# Interface mutations in a minibinder against single-stranded DNA-binding protein

The target is single-stranded DNA-binding protein from Eubacterium.

Target sequence: MLTNGVITHFEKLVGYRSKTYKAYFEKQDNSKNSKDGEKASHALFVAVPTLKELPFQNGDLIVIGKCSLKIDNTSEKAKSDSYRQLRNNCKVYTVSSVEPCLFGSKRMWHYELGCD

Starting binder sequence: SEAAARRRVRHAMFEAVAAYMEPDPDNPGKPLISRREFLRRIREIERLARRLGLLSLFEQMYRDFLRQVAASQ

In silico complex, binder last:
Amino acid sequence: MLTNGVITHFEKLVGYRSKTYKAYFEKQDNSKNSKDGEKASHALFVAVPTLKELPFQNGDLIVIGKCSLKIDNTSEKAKSDSYRQLRNNCKVYTVSSVEPCLFGSKRMWHYELGCD
Amino acid sequence: SEAAARRRVRHAMFEAVAAYMEPDPDNPGKPLISRREFLRRIREIERLARRLGLLSLFEQMYRDFLRQVAASQ
Repeated sequence: MLTNGVITHFEKLVGYRSKTYKAYFEKQDNSKNSKDGEKASHALFVAVPTLKELPFQNGDLIVIGKCSLKIDNTSEKAKSDSYRQLRNNCKVYTVSSVEPCLFGSKRMWHYELGCD
Repeated sequence: SEAAARRRVRHAMFEAVAAYMEPDPDNPGKPLISRREFLRRIREIERLARRLGLLSLFEQMYRDFLRQVAASQ
């Protein structure tokens, strides 16, 4: 399936543990929604090709590219400090919609993420 | 709606690229579709994108495809 780079996904429910995925991503302009009076899009669209179920959920974090920063869960202070470092050094998107597309031809199997 | 129109253009591109770039499981040395058939589908997707006011999306996705092909050298 078409991809244009990688994303780093931080899984909220397991302490923001991260993994890199090949993906198609597309930044979108949400200002048009105000003019039309209809909400039509997220700030970031991501499609992730896969042959298996993936743990994407609302509230997870997305960074475009390969991000080496990790969330440190050894204490509350370490977690808070590392979370602040991530937000200060990267553009962080939050997953607000997840659509699994795991049907039909396996070549087309993917997840679609709406992120803001 | 714009969201539905964008989804149509994206999925058409995803399908055409998947068919052209991935091997046929029944014939592993060959793509599912020929270069000629791929280009025919690309022209149809361009016409669809033009009708939907989404030529810029189509052009960006086609450039992304060309970069993906170049990177696989």

All structures and binding effects here are computed, not measured in a laboratory.

## E to A at position 2, F to N at position 14

In the binder's first helix, E2 has no steady contact, while F14 packs against target M1, L2, Y24, A47 and M108. Computed binding is much weaker, and the starting design remains the running best. No reliable pose emerges, probably because a small polar asparagine cannot fill this hydrophobic site.

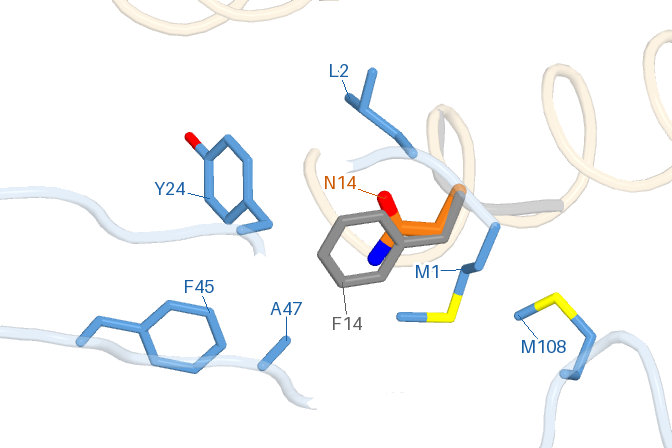
F to N at position 14, overlaid on the earlier pose near target L2, Y24 and M108, with the old side chain gray, the new one orange and target residues blue. Each close-up shows one of several predicted models, with close polar atoms joined by dashes; the text goes by what most predictions agree on, which may be fewer bonds.

## G to N at position 29, L to P at position 32, D to T at position 64

In the binder's loop, G29 makes no lasting contact and L32 rests on target R107; D64, in helix 3, hydrogen-bonds to target N4. This variant is predicted to bind tighter and becomes the running best.

N29 and P32 make no steady contact, and T64 packs on target L2 and N4. Binder Q68 loses its hydrogen bond to target T3, but the binder's E22 backbone now bonds to target R107 and its P25 meets target K106. A better-seated loop may be responsible, though no mutation is isolated.

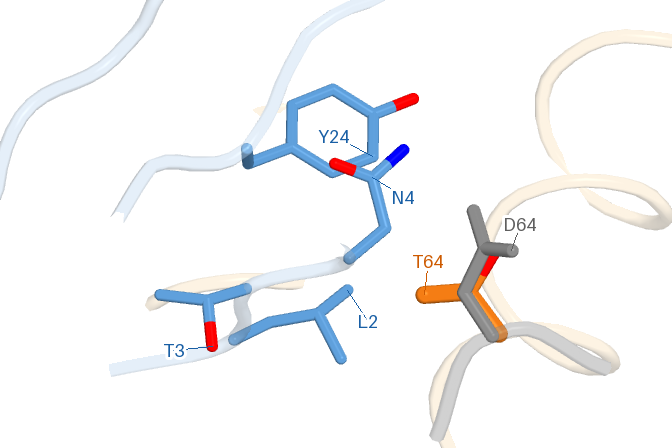
D to T at position 64, near target L2 and N4.

## L to K at position 57, Q to E at position 68

Both sit in helix 3, L57 grazing target Y24 and E26, and Q68 grazing target M1, L2 and T3. The pair appears to hurt predicted binding and is dropped. K57 forms a salt bridge with target E26, but binder M61 and T64 lose target L2. That lost packing may outweigh an exposed charge pair.

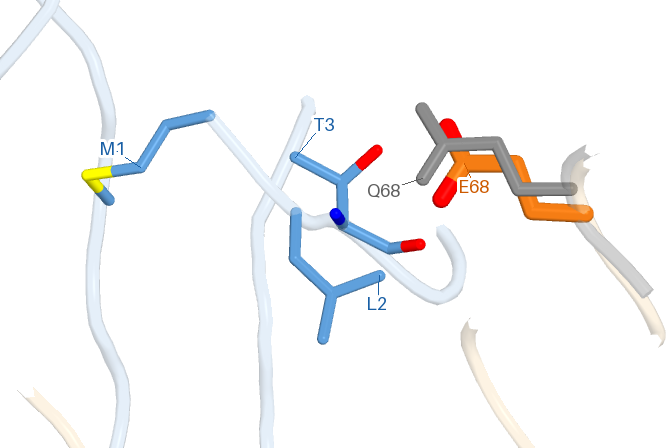
Q to E at position 68, near target M1, L2 and T3.

## F to P at position 14, Q to L at position 60

F14 fills the hydrophobic site, while Q60 in helix 3 only brushes target Y24, F25 and E26. The calculation gives far weaker binding, so neither mutation is kept. The variant has no dependable pose; proline removes the aromatic ring and probably distorts helix 1.

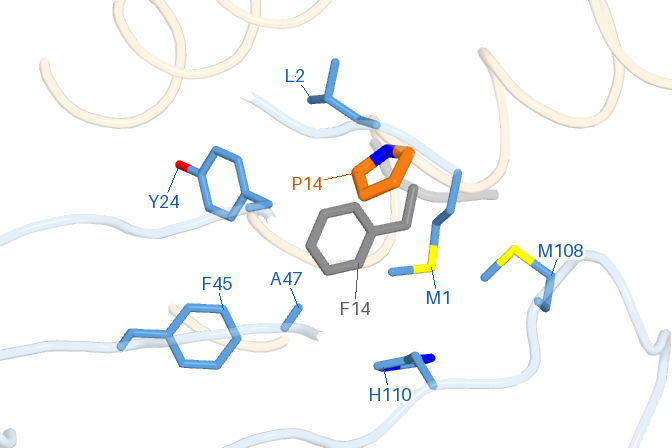
F to P at position 14, overlaid on the earlier pose near target L2, Y24 and M108.

## R to P at position 7, V to L at position 17

In helix 1, R7 forms salt bridges with target E99 and E112, and V17 contacts target L2. Against the running best, the variant is predicted to bind more weakly and is set aside. L17 keeps its contact, but P7 engages nothing and binder F14 loses target M108. Lost charge pairing and helix strain are both plausible causes.

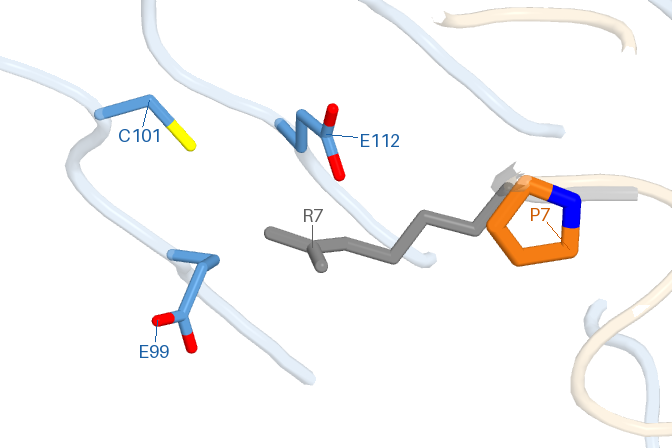
R to P at position 7, near target E99 and E112.

## A to V at position 3, R to M at position 10, F to M at position 65

In helix 1, A3 skims target A40, while R10 pairs with target E26, hydrogen-bonds to Q28 and packs on F45. F65 in helix 3 grazes target L2. These mutations seem to reduce modelled binding and are discarded.

V3 now packs on target A40 and M65 changes little. M10 retains only target F45, and binder R6 also loses target Q28, suggesting that added nonpolar contact cannot replace this polar network.

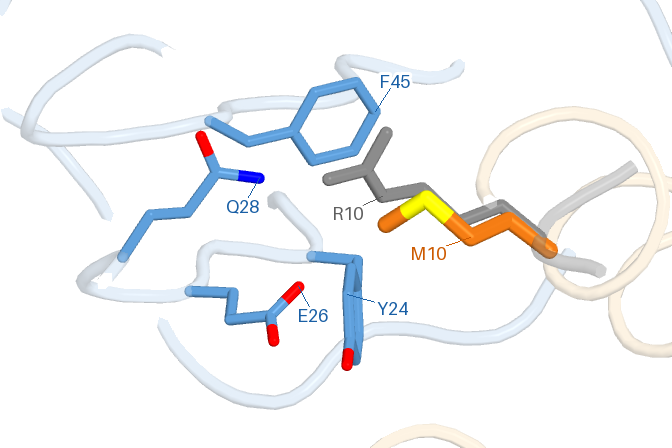
R to M at position 10, near target E26, Q28 and F45.

## P to R at position 23, T to D at position 64

Loop residue P23 lightly touches target R107, and T64 lies against target L2 and N4. Computed binding is tighter, making this the running best.

R23 remains peripheral. The restored D64 hydrogen-bonds to target N4, and binder Q68 regains target T3. These bonds may explain the gain, which would suggest that the earlier threonine was carried along by the accompanying loop mutations.

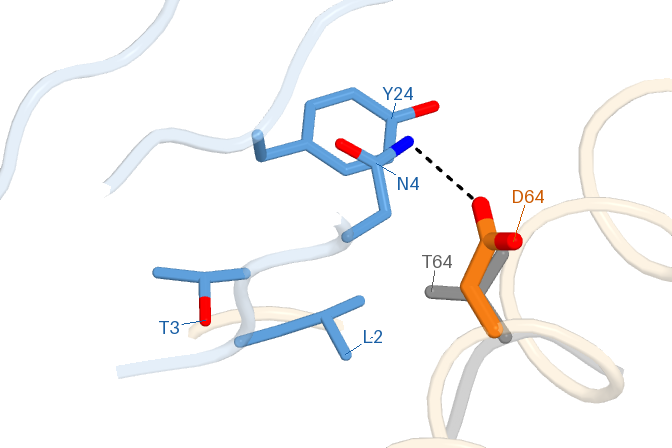
T to D at position 64, near target T3 and N4.

## E to Q at position 2, Q to A at position 60

Neither E2 in helix 1 nor Q60 in helix 3 holds a steady contact. The variant and the running best are predicted to bind about equally, so the running best stands. The new residues also stay clear of the target, consistent with tolerant positions.

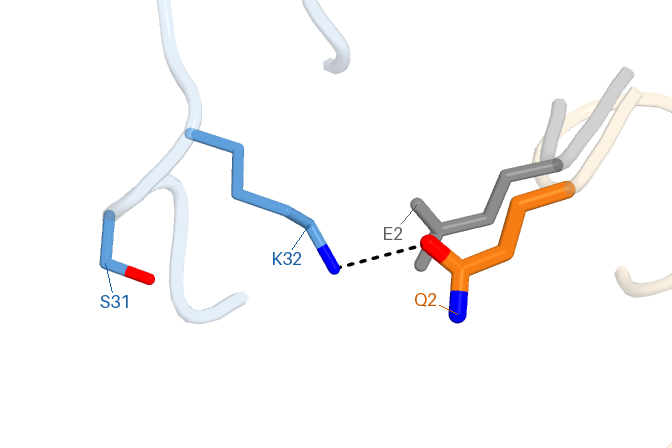
E to Q at position 2, near target S31 and K32.

## E to R at position 22, D to M at position 64

Loop residue E22 hydrogen-bonds to the target M1 backbone, packs on target R107 and bonds to it through its own backbone. D64 bonds to target N4. The pair appears to hurt predicted binding severely and is dropped.

R22 keeps only the backbone bond to target R107. M64 packs on target N4 and Y24 without hydrogen bonding, and binder Q68 loses target T3. Lost polar bonds and a positive charge beside the target's arginine could both contribute.

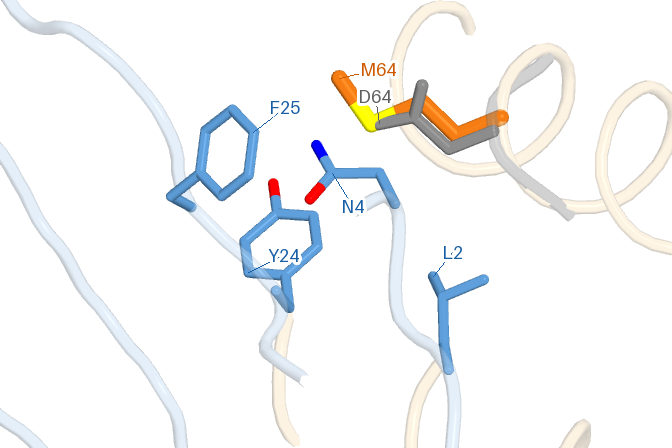
D to M at position 64, near target N4 and Y24.

## R to K at position 10, D to N at position 64

R10 engages target E26, Q28 and F45, and D64 engages target N4. Modelled binding weakens, leaving the running best unchanged.

K10 keeps the salt bridge and packs on target Y24 and F45, but misses Q28. N64 trades its hydrogen bond with target N4 for one with the T3 backbone. Even conservative replacements seem unable to reproduce the original bonding geometry.

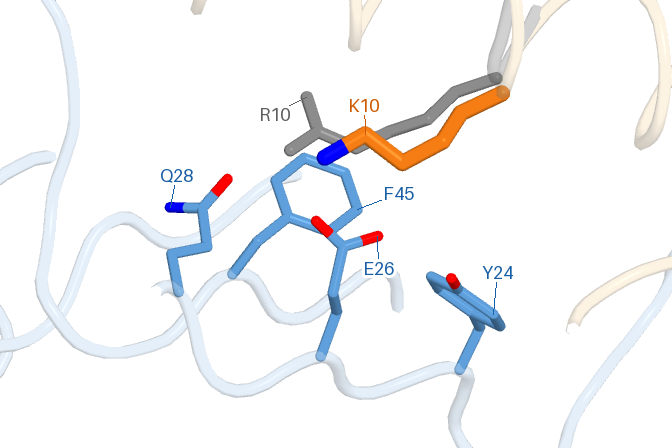
R to K at position 10, near target E26, Q28 and F45.

## E to R at position 44, E to R at position 59

E44 in helix 2 and E59 in helix 3 have no stable target contacts. This variant is predicted to bind tighter and becomes the running best. Neither arginine gains a steady contact, so the contacts do not explain the result.

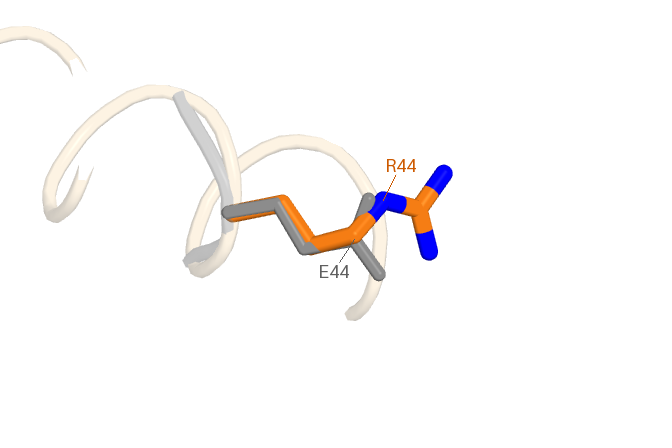
E to R at position 44, with no target residue close enough to show.

## E to G at position 22, D to Q at position 64, Q to M at position 68

E22 ties the loop to target M1 and R107. D64 bonds to target N4, while Q68 bonds to target T3 and packs on L2. The mutations seem to reduce predicted binding sharply and are discarded. G22 scarcely reaches target R107, and Q64 and M68 retain only packing. The missing hydrogen bonds are the likely cost.

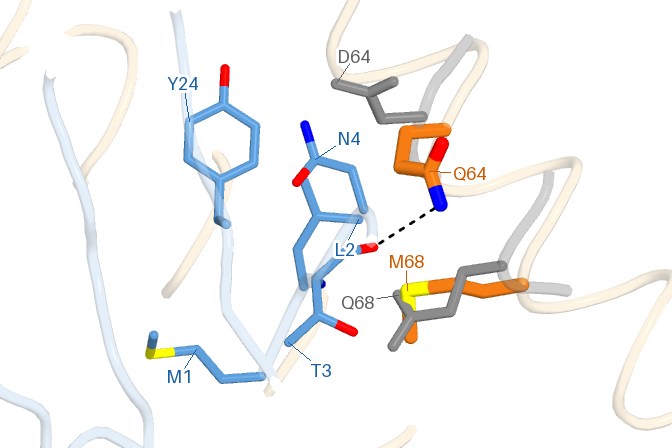
D to Q at position 64 and Q to M at position 68, near target L2, T3 and N4.

## R to N at position 10, E to T at position 22

R10 links helix 1 to target E26, Q28 and F45, and E22 links the loop to target M1 and R107. Computed binding is far weaker, and neither mutation is kept. No reliable pose is found, perhaps because the shorter, uncharged residues loosen both attachments.

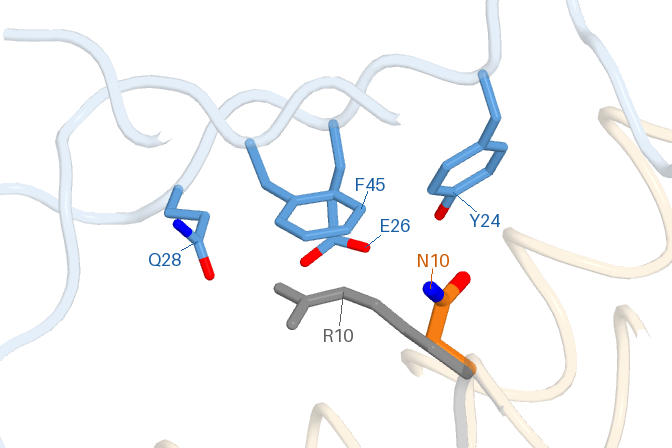
R to N at position 10, overlaid on the earlier pose near target E26, Q28 and F45.

## F to L at position 14, P to L at position 25

F14 occupies the hydrophobic site, and loop residue P25 lies on target K106 and R107. Relative to the running best, the variant is predicted to bind more weakly and is set aside.

L14 holds target M1 and L2 but loses Y24, A47 and M108. L25 exchanges target R107 for L51, and binder H11 loses its hydrogen bond to target E112. Leucine at 14 probably underfills the site, although the loop mutation may also matter.

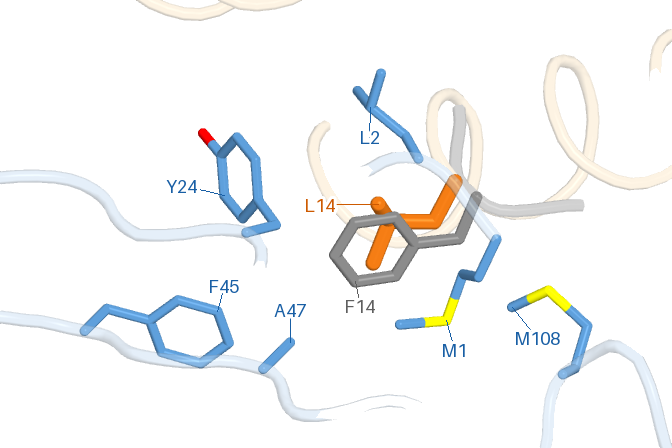
F to L at position 14, near target M1, L2, Y24, A47 and M108.

## R to G at position 10, D to N at position 26, F to L at position 65

R10 pairs with target E26, the binder's loop residue D26 pairs with target K106, and F65 grazes target L2. The combination appears to hurt modelled binding greatly and is dropped. It yields no dependable pose, plausibly because the salt-bridging charges are removed and glycine destabilizes helix 1.

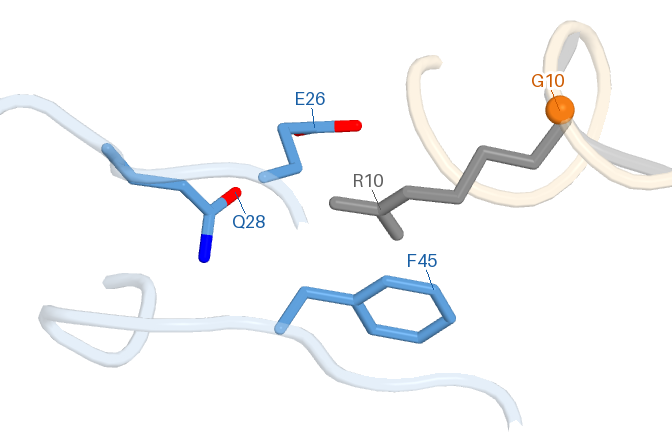
R to G at position 10, overlaid on the earlier pose near target E26, Q28 and F45.

## M to W at position 61, D to Y at position 64

In helix 3, M61 packs on target L2 and Y24, and D64 bonds to target N4. The calculation gives much weaker binding, so the running best stands. The variant cannot be placed reliably; the bulky rings may crowd this face of the target.

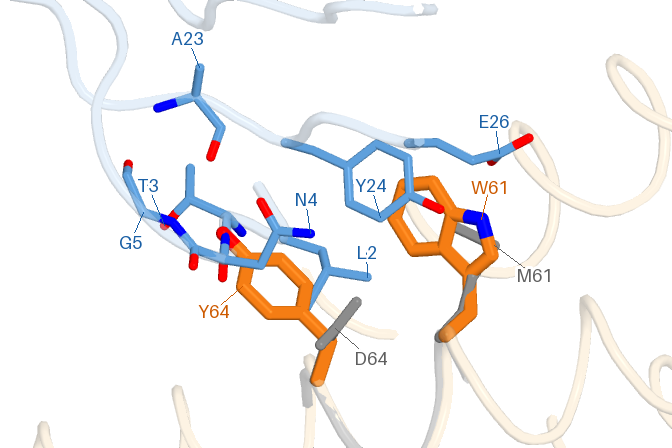
M to W at position 61 and D to Y at position 64, overlaid on the earlier pose near target L2, N4 and Y24.

## Final design and target preferences

The best design carries R23, N29, P32, R44 and R59, with D64 restored. It is predicted to bind far better than the start, with a confidently modelled interface.

Final binder sequence: SEAAARRRVRHAMFEAVAAYMERDPDNPNKPPISRREFLRRIRRIERLARRLGLLSLFRQMYRDFLRQVAASQ

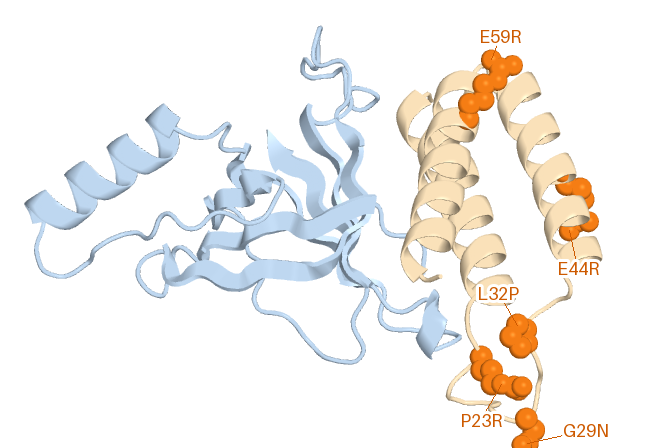
The final complex, with the target pale blue, the binder pale orange and side chains that differ from the start as orange spheres.

The predictions favor an aromatic residue at binder position 14 to fill the site around target L2, Y24 and M108, flanked by nonpolar V17 and M61. They favor arginines at 6 and 10 facing target E26 and Q28, and at 7 facing target E99 and E112. In the binder's loop, acidic E22, D24 and D26, together with P25, suit the target's basic S105–R107 stretch. In helix 3, D64 and Q68 supply hydrogen bonds to target N4 and T3.

Because the mutations come in groups, individual effects remain inferences. The predictions disfavor smaller residues at 14, replacing R10 or E22, prolines in helix 1, and bulky rings at 61 and 64.